The target is a bacterial pyrimidine/purine nucleoside phosphorylase.

Target sequence: MSFSVNHYFDNKVTSIAFESAQGPCTSGVMSPGEYTFGTTQHELMKVVEGELVVKLPNSDEWTSYPAGTEFEVEANVSFDVKVSVATAYLCFYS

Starting minibinder sequence: SLEAFLRELERIYDFLQSIEKDDSAEAIFAQRDLLNKILEIRQVVLEAMRSGDERKYADKILRKLRKLYRNLRKLERDYGGSFNQ

Predicted complex (target, then binder):
Amino acid sequence: MSFSVNHYFDNKVTSIAFESAQGPCTSGVMSPGEYTFGTTQHELMKVVEGELVVKLPNSDEWTSYPAGTEFEVEANVSFDVKVSVATAYLCFYS
Amino acid sequence: SLEAFLRELERIYDFLQSIEKDDSAEAIFAQRDLLNKILEIRQVVLEAMRSGDERKYADKILRKLRKLYRNLRKLERDYGGSFNQ
Repeated sequence: MSFSVNHYFDNKVTSIAFESAQGPCTSGVMSPGEYTFGTTQHELMKVVEGELVVKLPNSDEWTSYPAGTEFEVEANVSFDVKVSVATAYLCFYS
Repeated sequence: SLEAFLRELERIYDFLQSIEKDDSAEAIFAQRDLLNKILEIRQVVLEAMRSGDERKYADKILRKLRKLYRNLRKLERDYGGSFNQ
């Protein structure tokens, strides 16, 4: 069995897709940089190591999500992320 | 033009958002992958506009757009019965 591996933003973001006991999931790492991601499903983002500074579409503020924290993104939106240190995450789709 | 690329990217993004959602993990991952690639290209286009050097970025943008359309056609073939667009 091989996993589906995707690369984005000139390989600064790498993502591995799999089905977990909690449902469809991706696990990945983001290098330092600034990114915009889009959604078709509701997403639960869990930060495992590092920090994501995130601006959600219904907010004027950037919010820090360090390791051990999580945030949700609704379906059919985009959100912006600033990364200052290599950061590992899990994302669950529902 | 760079503005035309942005309009085309937005058209494709809106199309993907309008497709009836398939609950399969494969469809979810494929749609998510395409959305991320669209936003990646958008970021390159915006950087090209900010730099004022469209020619520097033109080949990269076109190359990524060709790959995007190839993946979009594959998605329509593989999941066409689940996407009512």

All structures and binding outcomes here are computer predictions, not measurements.

What happens when the binder takes the swaps Tyr13Arg and Lys21Glu?

Predicted binding stays about level, so the starting design remains the parent sequence, the best so far. Tyr13 in helix 1 touched target Gly38 and hydrogen-bonded to the Val77 backbone, while loop residue Lys21 met target Thr40 and Asn76. Neither replacement finds a lasting partner, though new hydrogen bonds from binder Arg32 to target Tyr8 and Ser15 may compensate.

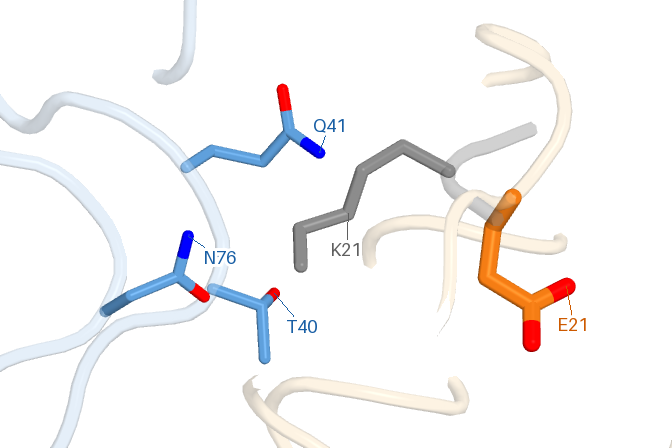
Lys21Glu near target Thr40, Gln41 and Asn76, with the old side chain gray, the new one orange and target residues blue. Only one of the repeated predictions is pictured each time, with dashes for its possible hydrogen bonds; a bond that most other predictions lack is treated as absent in the text.

How do Arg32Ile and Lys37Leu, both in helix 2, fare?

They are predicted to be harmless, but are not kept. Ile32 still rests against target Tyr93 without arginine's salt bridge to target Glu43, and Leu37 gives up lysine's contact with target Tyr8. Neither positive charge appears essential.

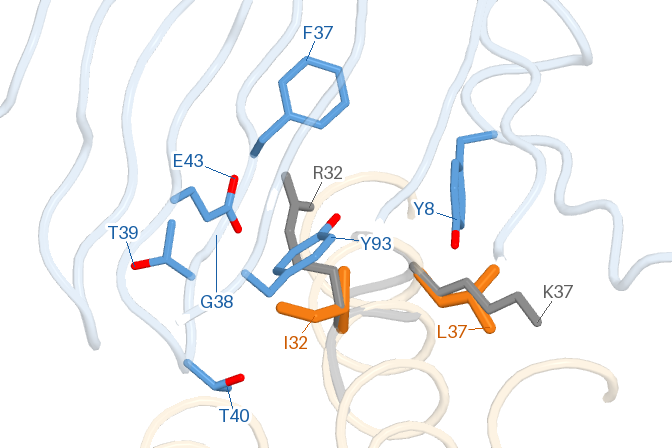
Arg32Ile and Lys37Leu, with target residues including Tyr8, Glu43 and Tyr93.

What does Leu35Phe do in the middle of helix 2?

This swap is predicted to weaken binding and is dropped. Leucine lay along target Gly38, Thr39 and Thr40, whereas phenylalanine reaches only Thr40. Binder Gln17 also loses its hydrogen bond to the target's Thr39 backbone, suggesting that the ring is too bulky to sit close to this strand.

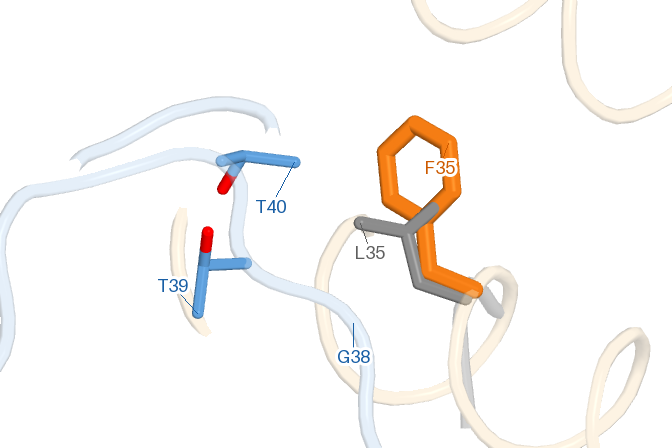
Leu35Phe beside target Gly38, Thr39 and Thr40.

What follows from pairing Tyr13Asn with Asn36Lys?

The variant is predicted to be very harmful and is discarded. In the parent sequence, Tyr13 met target Gly38 and Val77, and Asn36 leaned on target Tyr8. The variant cannot be placed reliably on the target, so its contacts offer no explanation. The earlier tolerance of arginine at 13 casts suspicion on Lys36, without isolating it.

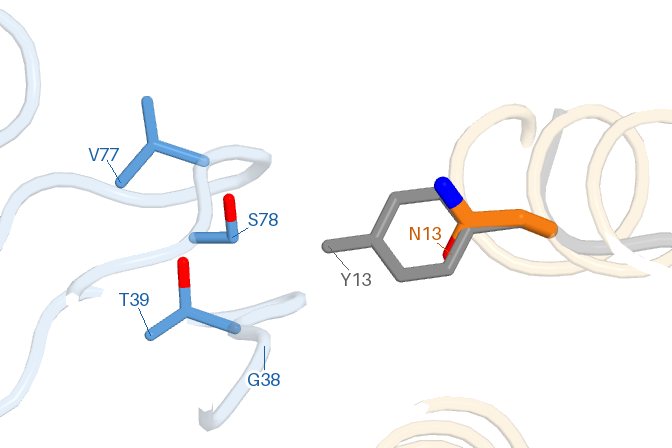
Tyr13Asn laid onto the parent sequence's pose, near target Gly38, Thr39, Val77 and Ser78.

How does the binder respond to Leu39Thr with Glu40Arg?

Binding is predicted to weaken sharply, and the parent sequence stands. Leu39 covered target Thr36 and Phe37, while Glu40 touched target Tyr8 and Phe9 and hydrogen-bonded to the backbone of Phe9 and Asp10. No dependable model of the new complex emerges; lost hydrophobic surface, the reversed charge or both could be responsible.

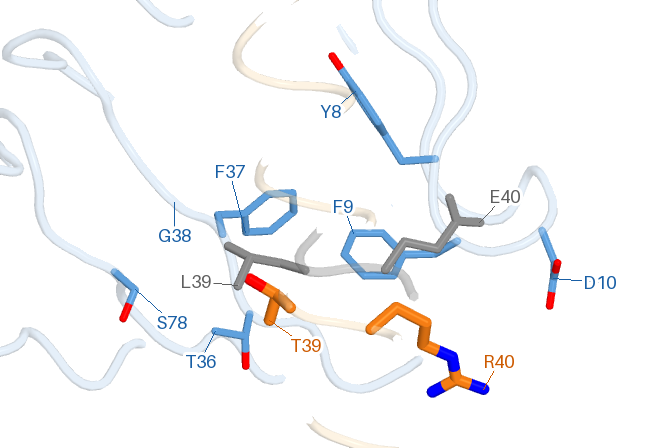
Leu39Thr and Glu40Arg, with target residues including Phe9, Asp10, Thr36 and Phe37.

Does Gln31Ile alter binding?

Little change is predicted, and Gln31 stays. Glutamine only grazed target Thr40, and isoleucine settles against it, but the firmer contact with this loop apparently adds little.

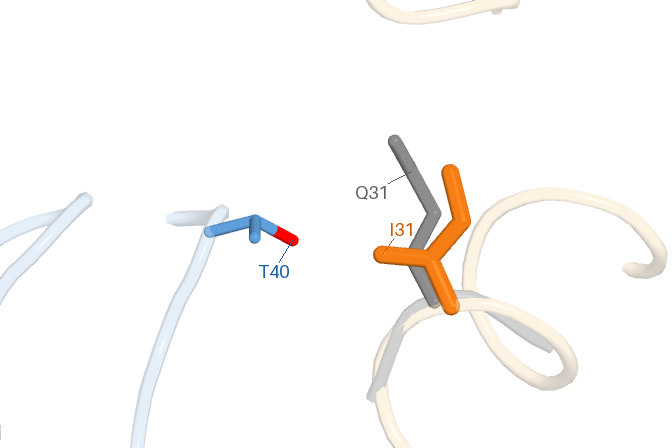
Gln31Ile beside target Thr40.

What is the effect of Leu35Val?

It is predicted to strengthen binding, and this variant becomes the parent sequence. Valine keeps leucine's contacts with target Gly38 and Thr40 but not Thr39. Since glycine has no side chain, the binder meets bare backbone here, and a compact, beta-branched residue may fit more comfortably than leucine or phenylalanine.

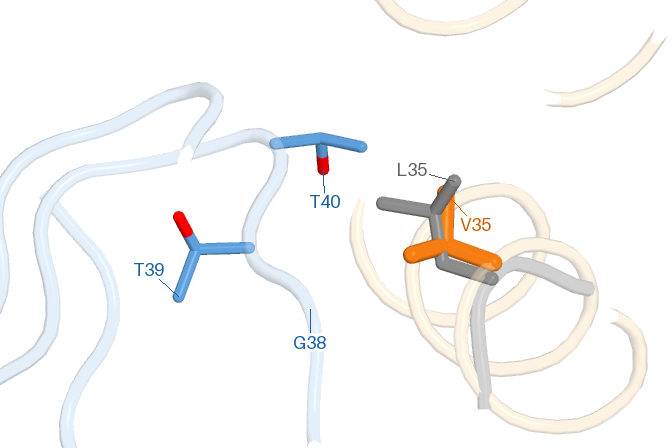
Leu35Val beside target Gly38, Thr39 and Thr40.

With Val35 in place, what does Asn36Ile do?

The swap is predicted to be neutral and is left behind. Asn36 now touches target Tyr8 and Phe37 and hydrogen-bonds to the Gly38 backbone. Isoleucine trades that bond for contact with target Phe9, while binder Gln43 loses its bond to the target's Glu34 backbone. Added nonpolar contact may offset the polar losses.

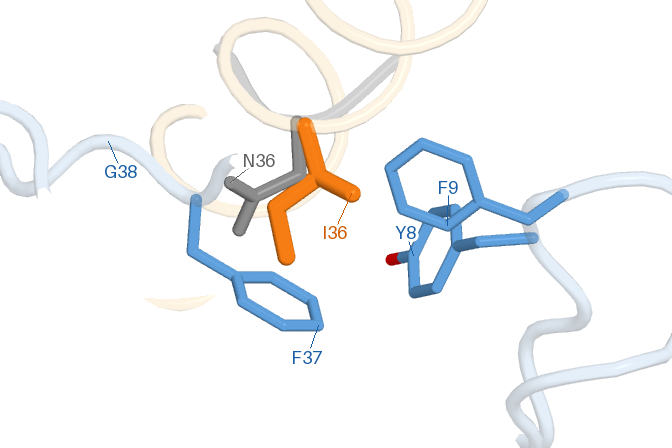
Asn36Ile among target Tyr8, Phe9, Phe37 and Gly38.

What about Asn36Gln together with Gln43Glu?

This pair is predicted to be harmful, so neither is kept. Gln36 preserves asparagine's contacts and adds a hydrogen bond to the target's Thr36 backbone. Binder Glu43, however, lets go of target Phe9 and Glu34. That makes it the likelier cause, perhaps because a carboxylate cannot donate a hydrogen bond as an amide can.

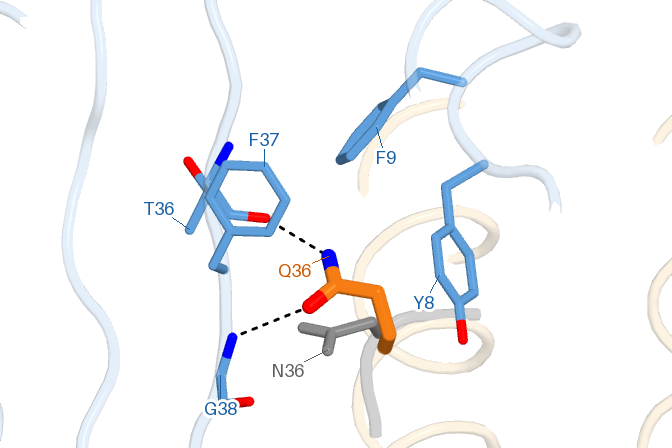
Asn36Gln among target Tyr8, Phe9, Thr36, Phe37 and Gly38.

How do Phe5Trp and Asp14Asn in helix 1 affect binding?

They are predicted to make no real difference, and the parent sequence is unchanged. Neither position engages the target consistently, before or after. Binder Gln43 again loses its bond to target Glu34, so that bond alone seems dispensable.

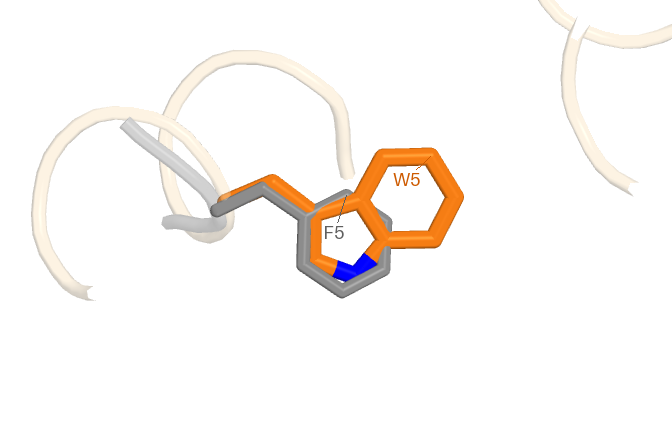
Phe5Trp, with no target residue close enough to draw.

What comes of shortening a side chain with Glu40Asp?

Stronger binding is predicted, and Asp40 joins the parent sequence. Glutamate bonded to the backbone of target Phe9 and Asp10, but brought its negative charge near Asp10's own. Aspartate keeps the Phe9 bond and packing while withdrawing from Tyr8 and Asp10, which plausibly eases repulsion. Binder Tyr13 also regains contact with target Gly38.

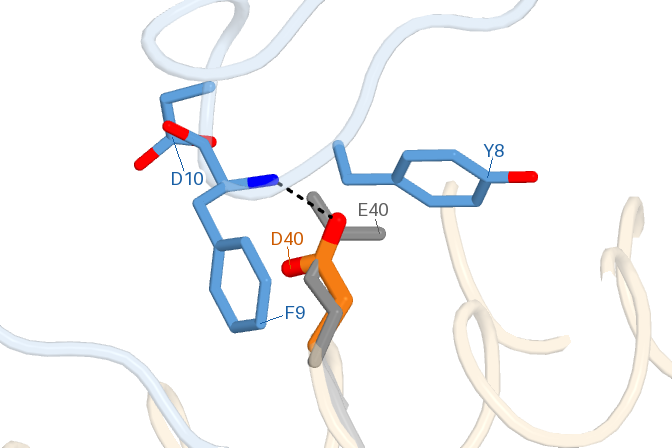
Glu40Asp beside target Tyr8, Phe9 and Asp10.

How does a variant carrying Phe29Met and Gln43Tyr compare?

It is predicted to bind far more weakly and is set aside. Phe29 spread across target Ala17, Phe18, Pro24, Cys25, Thr26 and Tyr93; methionine retains only Ala17, Thr26 and Tyr93. Tyr43 still touches target Phe9 but lacks the Glu34 bond, and binder Tyr13 and Ala25 lose contacts too. A flexible chain probably replaces the broad ring poorly, although either swap could contribute.

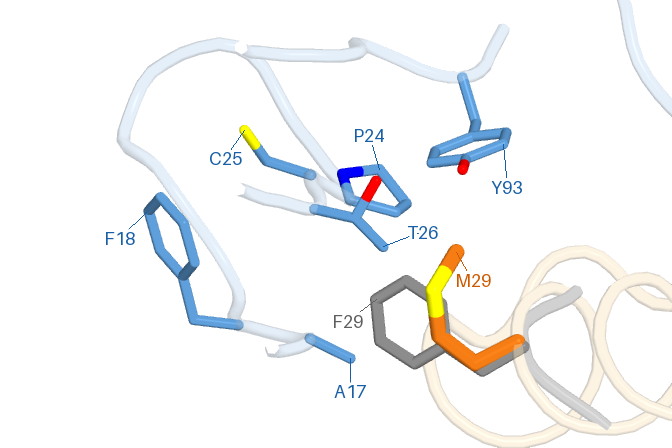
Phe29Met against target Ala17, Phe18, Pro24, Cys25, Thr26 and Tyr93.

What do Arg32Ser and Gly81Val do together?

They are predicted to be helpful, and both are carried forward. Arg32 had a salt bridge to target Glu43 and a hydrogen bond to target Tyr93, residues that serine merely brushes. Binder loop position 81 has no stable target contact in either form. The contacts do not explain the gain, and neither swap can be credited alone.

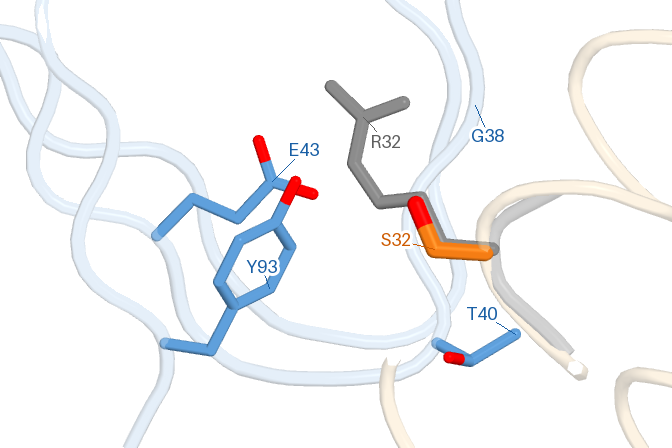
Arg32Ser near target Gly38, Thr40, Glu43 and Tyr93.

Where do Gln17Asn and Ile28His leave the design?

Predicted binding weakens, and both are dropped. Gln17 hydrogen-bonded to the target's Thr39 backbone and lay against Asn76; the shorter asparagine loses the bond and scarcely reaches Asn76. His28 keeps isoleucine's contact with target Gln41 but not Tyr93. Reduced reach and poorer hydrophobic packing may both matter.

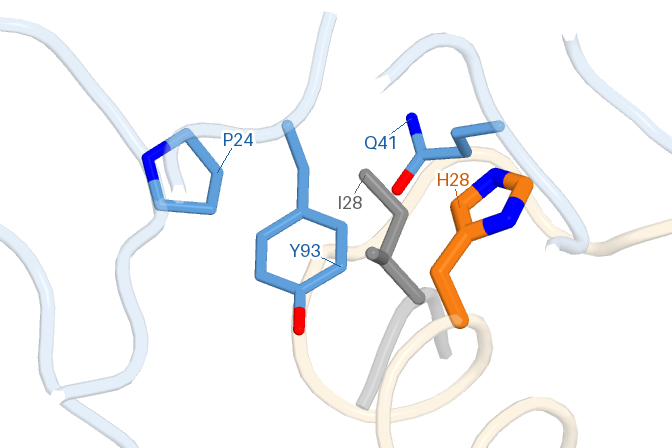
Ile28His near target Pro24, Gln41 and Tyr93.

What results from Lys21Leu with Ile38Val?

The pair is predicted to strengthen binding and enters the parent sequence. Leu21 gives up lysine's hydrogen bond to target Asn76, and binder Gln17 gains one to that residue. Binder position 38 has no persistent target contact either way. The exchange at Asn76 might help, but the two swaps' effects cannot be separated.

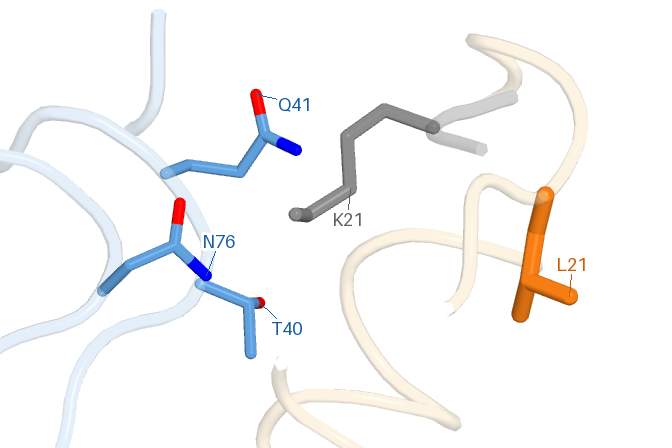
Lys21Leu near target Thr40, Gln41 and Asn76.

What happens with the neighboring helix 2 swaps Ile28Leu and Phe29Asn?

Together they are predicted to weaken binding, and neither is retained. Leu28 still meets target Gln41 but trades Tyr93 for Pro24. Asn29 forms a hydrogen bond to target Asn6 and leaves the whole patch that phenylalanine covered, from Ala17 to Tyr93. A small polar side chain probably cannot make up for the ring's packing, though Leu28 may share the blame. The steeper fall with Phe29Met and Gln43Tyr hints that binder Tyr43 carried a cost of its own.

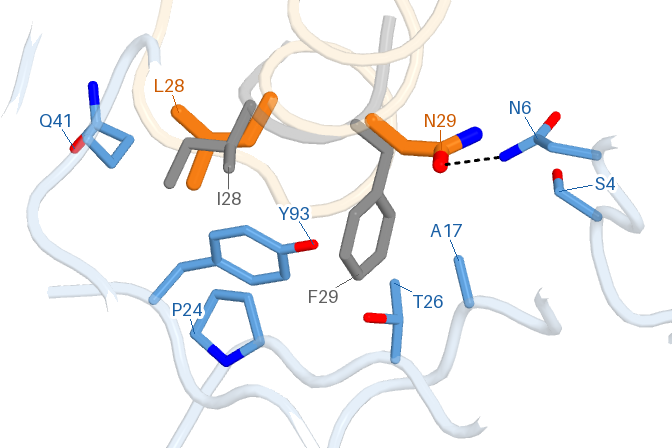
Ile28Leu and Phe29Asn, with target residues including Asn6, Ala17, Pro24, Gln41 and Tyr93.

How does Val35Ile compare with the parent sequence?

It is predicted to be harmless, and valine stays. Val35 here touches only target Gly38; isoleucine adds Thr40, while binder Asn36 slips off target Phe37. The tie fits a preference for beta-branched side chains at 35.

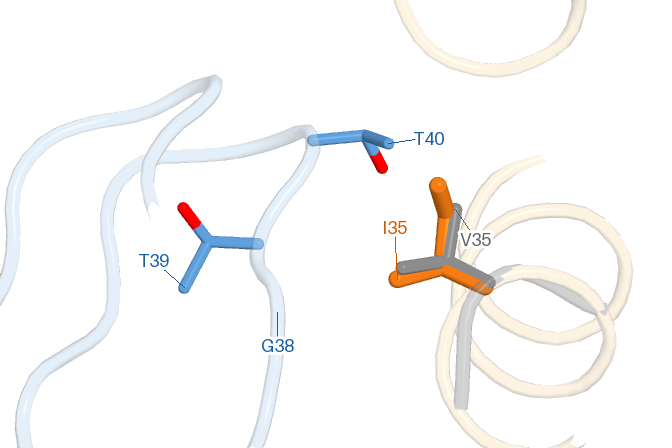
Val35Ile beside target Gly38, Thr39 and Thr40.

What if Asp33Ala and Lys37Gln remove two charges from helix 2?

Binding is predicted to hold steady, and the swaps are not adopted. Ala33 loses aspartate's hydrogen bond and most of its contact with target Tyr8, while Gln37 lies against that ring as lysine did. The bond to Tyr8 seems to contribute little.

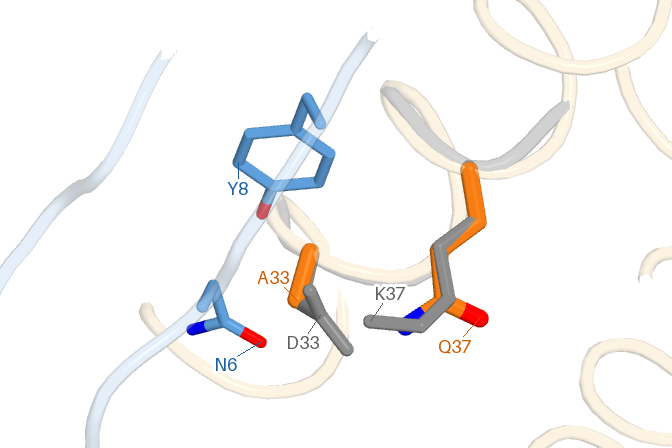
Asp33Ala and Lys37Gln near target Asn6 and Tyr8.

What does Ser32Val change?

Predicted binding is much the same, so serine remains. Valine rests on target Tyr93, where serine only skimmed Thr40 and Tyr93. As with isoleucine earlier, nonpolar contact from this position brings no evident advantage.

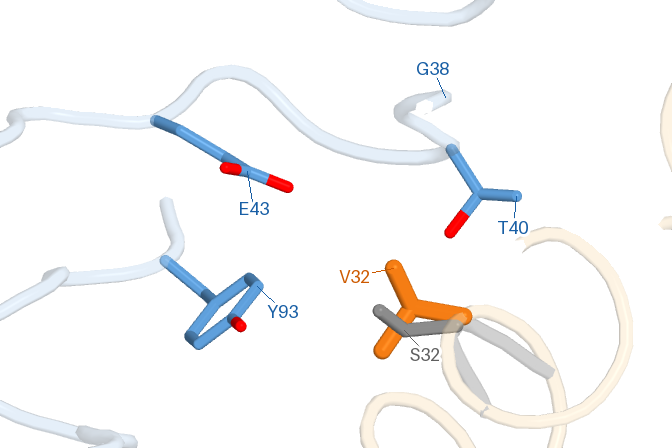
Ser32Val near target Gly38, Thr40, Glu43 and Tyr93.

The best design overall combines Lys21Leu, Arg32Ser, Leu35Val, Ile38Val, Glu40Asp and Gly81Val. Its interface is modelled with confidence, and it is predicted to bind far better than the start.

Final sequence: SLEAFLRELERIYDFLQSIELDDSAEAIFAQSDLVNKVLDIRQVVLEAMRSGDERKYADKILRKLRKLYRNLRKLERDYGVSFNQ

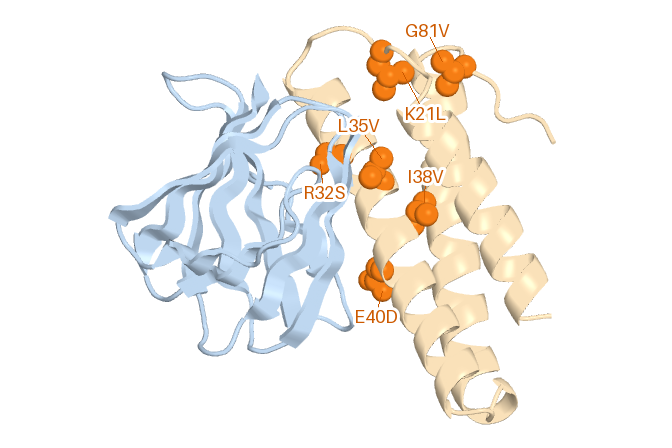
The whole final complex, with the target pale blue, the binder pale orange and side chains that differ from the start as orange spheres.

The predictions favor a binder that lays helix 2 across the target's strands and neighboring loops. At one end, they favor an aromatic ring at binder position 29, spanning the target patch around Ala17, Pro24 and Tyr93, with hydrophobic Ile28 beside it. In the middle, they favor valine or isoleucine at 35 against target Gly38, an uncharged residue at 36 near target Tyr8 and Phe37, and leucine at 39 over target Thr36 and Phe37. Farther along, the short Asp40 and neutral Gln43 meet target Phe9. From the other helices, Gln17 reaches target Thr39 and Asn76, while Lys60 and Lys64, never varied, form salt bridges with target Asp10.

The preferences at binder positions 35 and 40 rest on single swaps and are the clearest: avoid a bulky ring at 35 and a longer acid that approaches target Asp10. Paired swaps argue more tentatively against removing the ring at 29, shortening Gln17, or giving the binder His28, Lys36, Thr39, Arg40, Glu43 or Tyr43. Extra contacts alone do not reliably improve predicted binding; side-chain shape and the placement of charge appear to matter more.